The target is a lipid/polyisoprenoid-binding YceI-like domain-containing protein from Flavobacteriales: MKKILLCTALLLLTSLTFAQKYSSKTGKVTFEASVPLFEDVHAQDDNNIVVLNADTGDMASISIVKNFHFKVKLMEEHFNENYAETTKYPKATFTGKILNFDKDKLTPAPQKYTVQGKLNFHGVDRAVSSAATLYAKDGKIYMQGTFAAKPVDYNVTIPKMVTKKVAENVSVEYNYILVKQ
The starting binder, a small protein of 70 residues: DDDDDEDDDEFEDEEEDLEEELNDEILDVLMAFLDNPGGGDSSSEILDAIIEDILEQRQQAKRRRRRRRQ

Structure prediction before any mutation:
């Protein structure tokens, strides 16, 4: 009951503002770590929820970590149970800003931006900086970008035998088609 | 016109509707957060708590539906 009242109060506060928001509930987030001559680690979430405030460039996104699909089910189970610990840390969240963003300057031609913010994964906050490309077409904003993450920065311990097969940096790629709200 | 899998179809439809409602709630919370993002650590903690409550409500609803289905 208290939690329901808190959610209701927050929603009422937001109904008093009319910022231009763009969003998706089907954002694609991929992470991978390549080991030369051996198997790639690759996982994808197709249900990332992302919002952009087009007036300010502020953005936030969330992935439910169990939604990351691996091709090998045993690898997915190990990731969820042993590395991400998804029962205890069910979500990954990003909050940040597209630097120098101006929606009115977007065209169908891609433009480069820097995104800076904070990623919470495995219960740990870390600053991230991402190179992104944005363009606008048919009333939508298309955004794609990448950044690197180190598992040790998020208190994820990779066994030494796996470490030889998994790079110490994980590449994260995201791809959003943002629709005006 | 004979569809003996109606219970499974109804169950899948209910689960899809619950997922969509949950995702809409999460989306709304993120939108509200972006109206006032510079609240420091308190804002992040409140956002985190609200999202965790939404996820827990989803798990409870799934458990209730599975108990009714047997």
């Amino acid at each position: 009951m208290k939690k329901i009242l808190l959610c209701t109060a927050l929603l009422l506060l937001t109904s008093l503002t009319f910022a231009q928001k763009y969003s998706s509930k089907t954002g694609k987030v991929t992470f991978e770590a390549s080991v030369p001559l051996f198997e790639d680690v690759h996982a994808q979430d197709d249900n990332n929820i992302v919002v952009l405030n087009a007036d300010t460039g502020d953005m936030a996104s969330i992935s439910i970590v169990k939604n990351f699909h691996f091709k090998v089910k045993l690898m997915e189970e190990h990731f969820n149970e042993n590395y991400a610990e998804t029962t205890k840390y069910p979500k990954a969240t990003f909050t940040g800003k597209i630097l120098n963003f101006d929606k009115d300057k977007l065209t169908p031609a891609p433009q480069k931006y820097t995104v800076q913010g904070k990623l919470n994964f495995h219960g740990v906050d870390r600053a991230v900086s991402s190179a992104a490309t944005l363009y606008a077409k048919d009333g939508k904003i298309y955004m794609q970008g990448t950044f690197a993450a180190k598992p040790v920065d998020y208190n994820v311990t990779i066994p030494k035998m796996v470490t030889k097969k998994v790079a110490e940096n994980v590449s994260v790629e995201y791809n959003y088609i943002l629709v005006k709200q | 016109d004979d569809d003996d899998d109606e219970d499974d179809d109804e169950f899948e439809d209910e689960e899809e509707d619950l997922e969509e409602e949950l995702n809409d709630e999460i989306l709304d919370v993120l939108m509200a957060f972006l109206d006032n993002p510079g609240g420091g650590d308190s804002s992040s903690e409140i956002l985190d708590a609200i999202i965790e409550d939404i996820l827990e409500q989803r798990q409870q609803a799934k458990r209730r539906r599975r108990r009714r289905r047997q």

The binder meets the target with two helices joined by a short loop. They lie mostly against strands, where nonpolar target residues (I49, V51, A60, I62, I64) sit among lysines (K21, K25, K91, K118). In the starting design, the binder's L27, L30, M31, F33 and L34 on the first helix and I51 and L55 on the second supply nonpolar contacts, while its D24, D35, D48 and E52 form salt bridges with target lysines. The structures and the effects described here were computed from models of the interface, not measured by experiment. Each mutant is compared with the baseline, the best design up to that point.

The first mutant is P37L/D48S/I51V/E52R, with one change in the loop and three on the second helix. It is predicted to impair binding. In the baseline, D48 and E52 both form salt bridges with the target's K91; S48 and R52 leave only weak contact there. V51 still touches K91 and reaches I62, and L37 rests on D58. Losing negative charge beside a lysine is a likely cause, though the changes came together. The baseline stays the same.

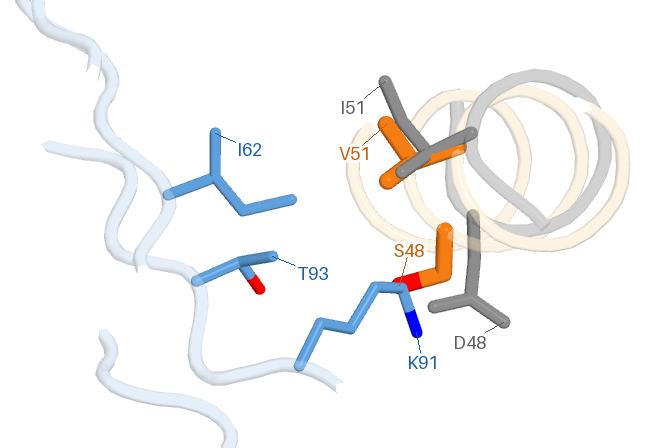
I51V and D48S near the target's I62, K91 and T93, with the old side chains in gray, the new ones in orange and the target's residues in blue. The close-ups each come from a single predicted structure, whose polar contacts are dashed; the description keeps to bonds found in a majority of the models.

L34G changes the first helix at a residue that contacts the target's V51, L52, N53, D58 and M59. Predicted affinity decreases sharply, and the model no longer places the binder with confidence. Glycine has no side chain to fill that space, which probably explains much of the loss. The baseline is unchanged.

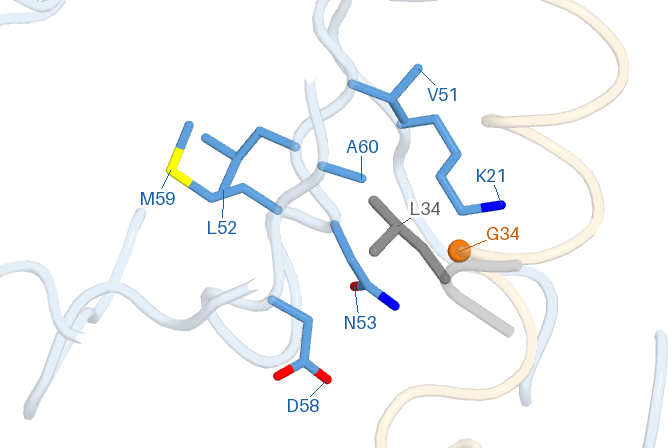
L34G beside the target's V51, N53, D58 and M59.

N23K/D24E/A32Y/D53W puts three changes on the first helix and one on the second. Predicted affinity is lower. K23 still touches I49 and gains a hydrogen bond to N47, and E24 keeps the salt bridge with K25. Neither Y32 nor W53 finds a steady contact, as was true of A32 and D53. Elsewhere, the binder's E52 loses its salt bridge with K91, which may contribute. This mutant is not carried forward.

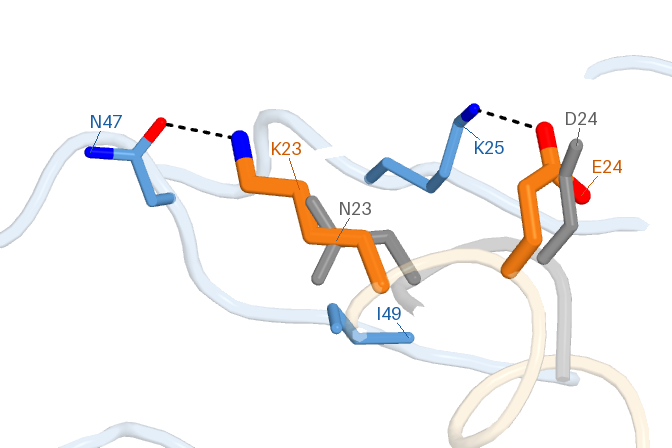
N23K and D24E near the target's K25, N47 and I49.

Next is V29P, in the middle of the first helix. It is predicted to impair binding severely, yet neither V29 nor P29 has a steady target contact. The likelier problem is within the binder: proline fits poorly inside a helix, and this helix carries much of the interface. The baseline remains as it was.

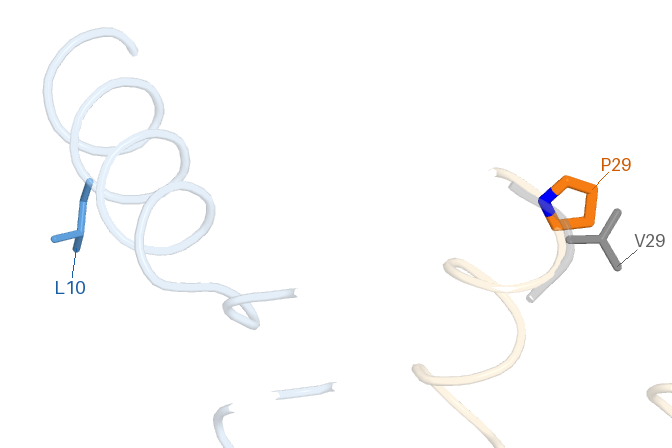
V29P on the first helix, with the target's L10 drawn.

In L30K/A32L/I51N/D53N, two changes fall on each helix. Predicted affinity drops by a large margin, and the binder has no reliable placement. Baseline L30 lies against I49, V51, A60 and S61, and I51 against K91; A32 and D53 touch nothing steadily. A charged lysine is probably a poor match for the largely nonpolar patch around L30, but the mutant cannot isolate that effect. The baseline holds.

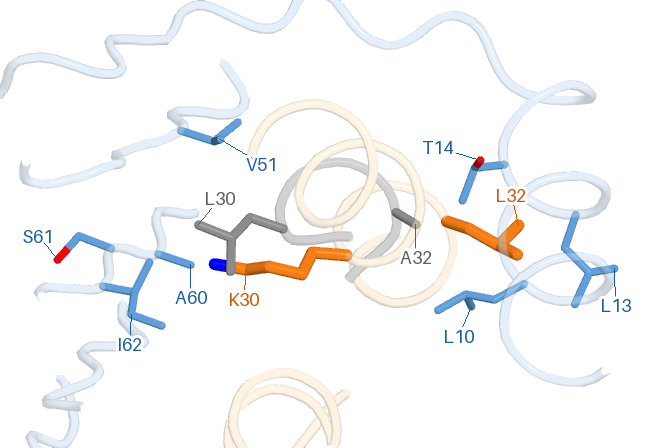
L30K and A32L, laid onto the earlier design's pose, near the target's V51, A60, S61 and I62.

D28E lengthens an acidic side chain on the first helix. Predicted affinity is essentially unchanged. Neither D28 nor E28 makes a steady contact with the target, and the charge is the same, so a neutral result is unsurprising. The baseline keeps D28.

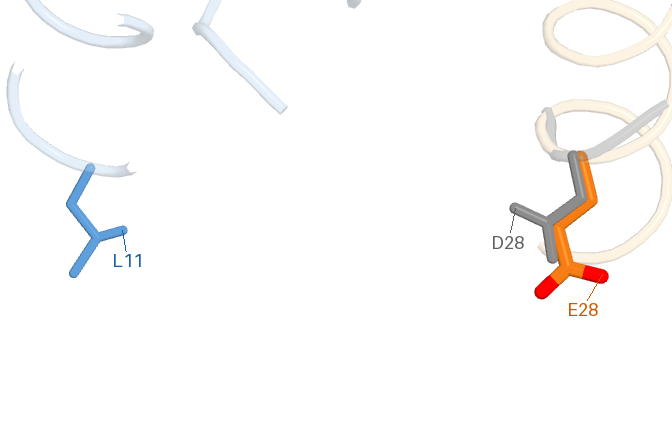
D28E, with the target's L11 drawn.

D24E/D28Q/L30Q/I51A combines three changes on the first helix with one on the second. It is predicted to impair binding strongly, again without a dependable pose. The baseline's D24 pairs with K25, L30 covers nonpolar residues and I51 touches K91. Polar Q30 may suit its surroundings badly, though the shared result cannot be pinned on it. The baseline does not move.

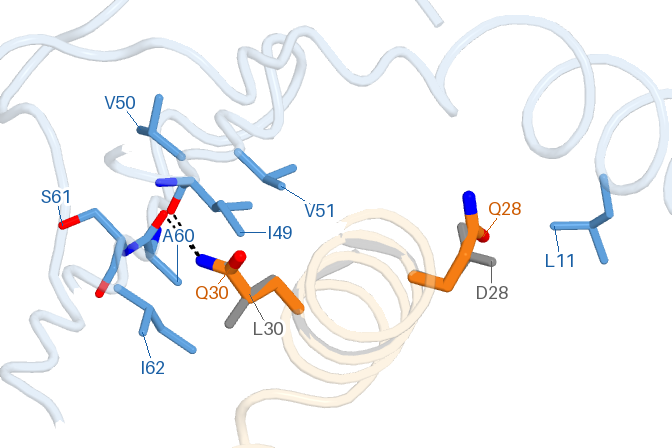
L30Q and D28Q near the target's I49, V51, A60 and I62.

L30A shortens the same nonpolar residue by itself. It is predicted to improve binding. A30 keeps its contact with V51 but gives up those with I49, A60 and S61. Meanwhile, the binder's M31 gains contact with S23, P37 with D58, and D48 with K91. Perhaps the smaller side chain lets the neighbors settle better, but the contacts don't settle the question. L30A becomes the new baseline.

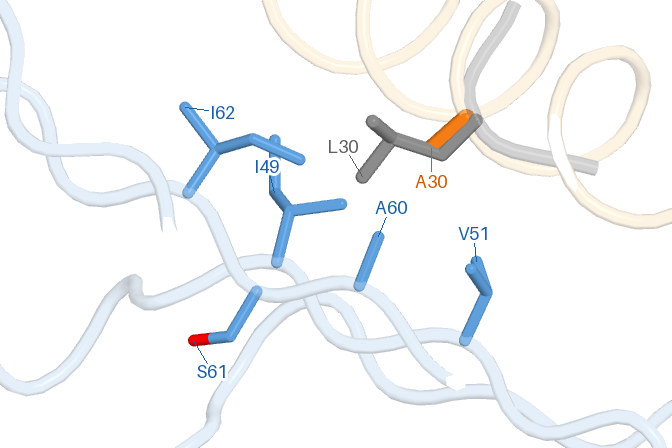
L30A near the target's I49, V51, A60 and S61.

D24S/L34V/S44R/E52D is built on that baseline, with two changes on each helix. Predicted affinity increases. S24 swaps the salt bridge with K25 for a hydrogen bond. V34 keeps most of L34's contacts, and its backbone now hydrogen-bonds to N53. Where S44 touched T95 and bonded to K118, R44 bonds to T95 and to the backbone of K118 and adds a salt bridge with D125. D52 preserves the pairing with K91. The added charge pairing at R44 may help, but the gain belongs to the set. All four changes join the baseline.

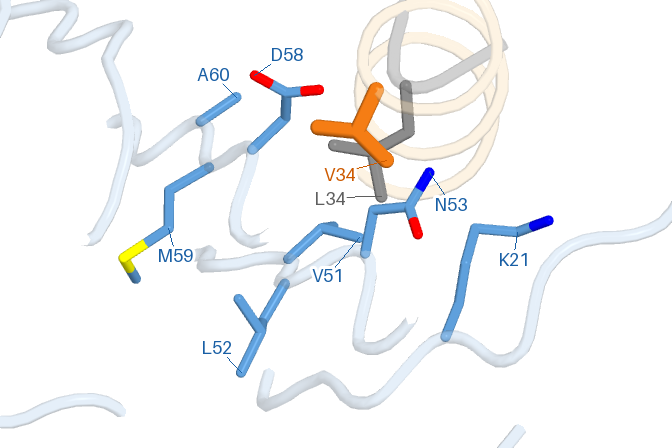
L34V near the target's K21, V51, N53, D58 and M59.

L27G/R44E/D48N/D52N removes a nonpolar side chain from the first helix and alters three charged residues on the second. It is predicted to impair binding by a wide margin. G27 hardly contacts I49, where L27 had covered both K25 and I49. E44 trades D125 for a salt bridge with K118, N48 still bonds to K91, and N52 loses its salt bridge there. Lost nonpolar contact and weaker charge pairing both plausibly matter. The baseline stands.

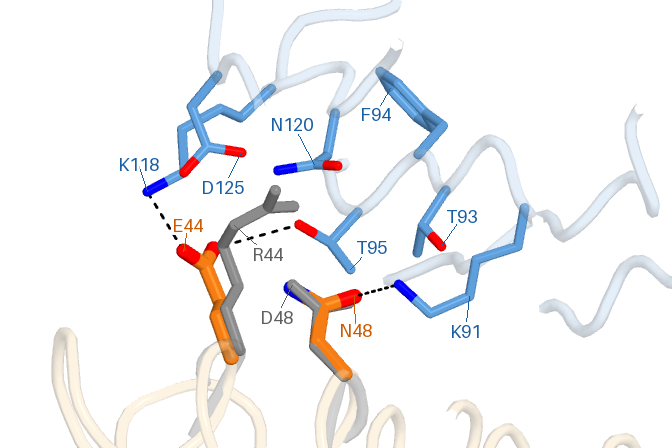
R44E and D48N near the target's K91, T95, K118 and D125.

E20D/F33L/R44K/L55F also spans both helices. Predicted affinity is much lower. D20 loses E20's salt bridge with K25, and L33 has only slight contact with T95, where F33 sat firmly. K44 keeps the salt bridge with D125 but not the hydrogen bonds, while F55 retains L55's contacts with I64, P90 and K91. Weaker contact at 33 is one possible cause among several. The baseline is kept.

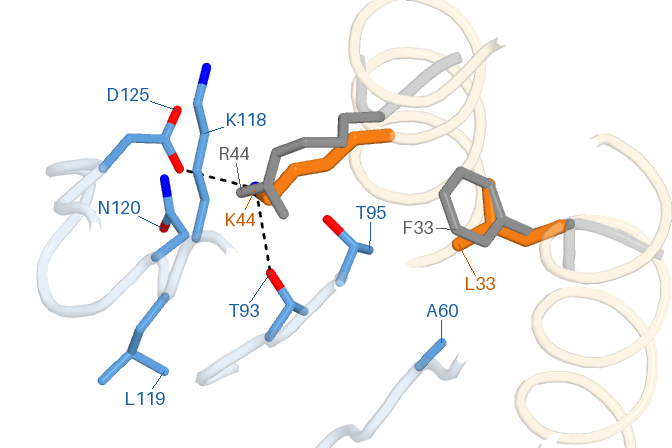
R44K and F33L near the target's A60, T95, K118 and D125.

R44L tests position 44 alone. It is predicted to impair binding. L44 touches more of the surroundings, including T93, L119 and N120, but cannot form R44's hydrogen bonds or its salt bridge with D125. The binder's E45 also ends up near D125, placing like charges together. Losing the positive charge is a reasonable explanation. R44 stays in the baseline.

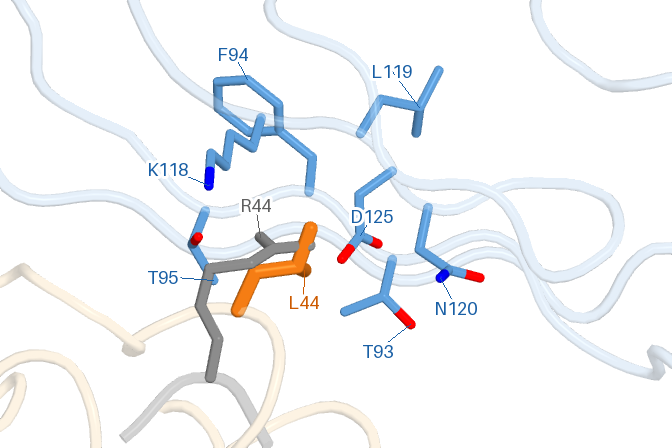
R44L near the target's T93, T95, K118 and D125.

M31Q/D41G/D52N/L55K makes one change on the first helix and three on the second. Predicted affinity falls steeply, with no trustworthy placement of the binder. In the baseline, M31 contacts K21, V51 and Q181, D41 pairs with K118, D52 pairs with K91, and L55 covers I64 and P90. K55 would bring positive charge close to K91, a likely drawback, but the changes cannot be separated. The baseline is retained.

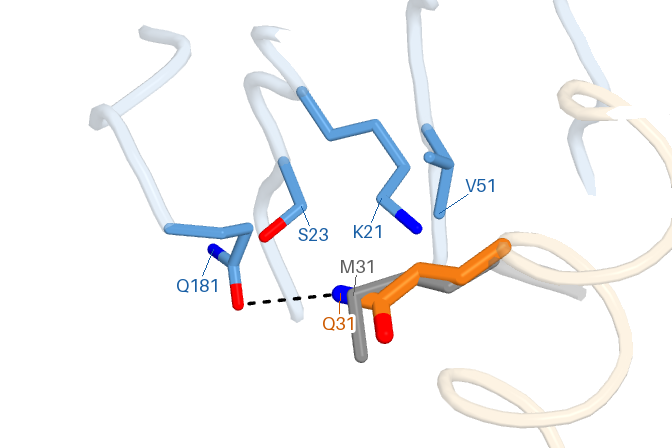
M31Q near the target's K21, S23, V51 and Q181.

F33N replaces an aromatic side chain on the first helix. It is predicted to impair binding greatly. F33's contact with T95 disappears, and N33 finds no steady partner. Nearby, V34 loses its backbone hydrogen bond to N53, although D35 gains one to that residue. Small, polar asparagine probably cannot replace the bulk of phenylalanine. F33 remains in the baseline.

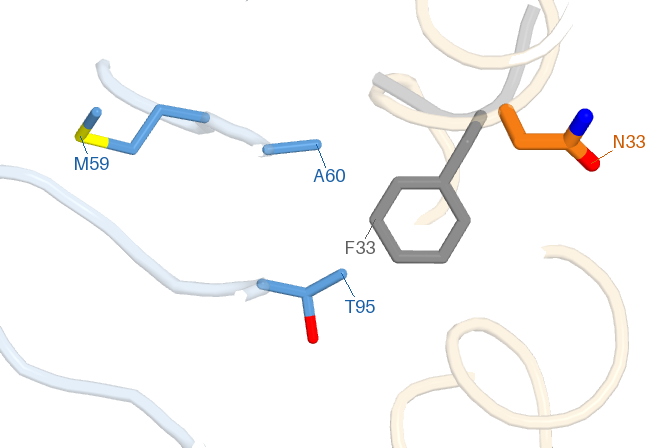
F33N near the target's M59, A60 and T95.

E20K reverses a charge near the start of the interface. Predicted affinity is about the same. The salt bridge between E20 and K25 is lost, and D48 no longer rests against K91. The contacts alone would suggest some harm, so they don't explain the neutral result. The baseline keeps E20.

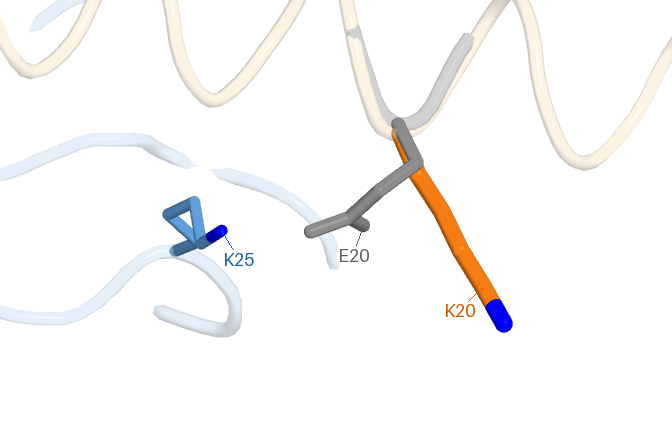
E20K near the target's K25.

The overall best is therefore the D24S/L34V/S44R/E52D mutant, which also carries L30A: DDDDDEDDDEFEDEEEDLEEELNSEILDVAMAFVDNPGGGDSSREILDAIIDDILEQRQQAKRRRRRRRQ

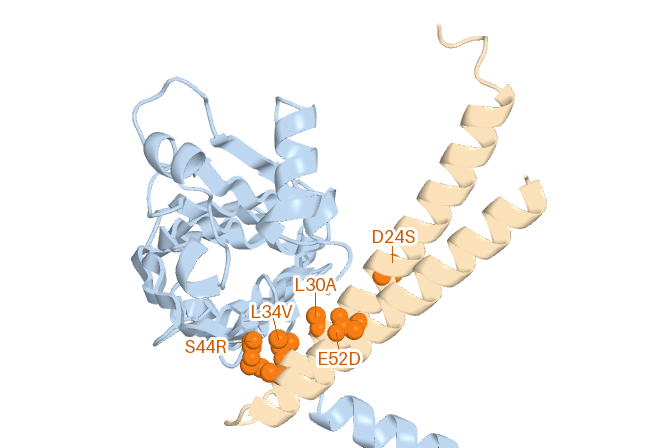
The whole final complex, with the target in pale blue, the binder in pale orange and the side chains that differ from the start as orange spheres.

The predictions favor a nonpolar ridge on the first helix. Position 33 wants an aromatic side chain against T95, and 34 wants a branched nonpolar one near V51 and M59, not glycine. Position 30 does well with small alanine; lysine and glutamine there appear only in failed combinations. L27, M31 and L55 look worth keeping nonpolar, with the same caution. On the second helix, arginine at 44 suits T95, K118 and D125 better than leucine does, and acidic residues at 48 and 52 suit K91, though their separate effects were not isolated. Proline at 29 is best avoided. Positions 20 and 28 seem more forgiving, at least to the single changes tried. Whether any of these designs really binds remains unknown.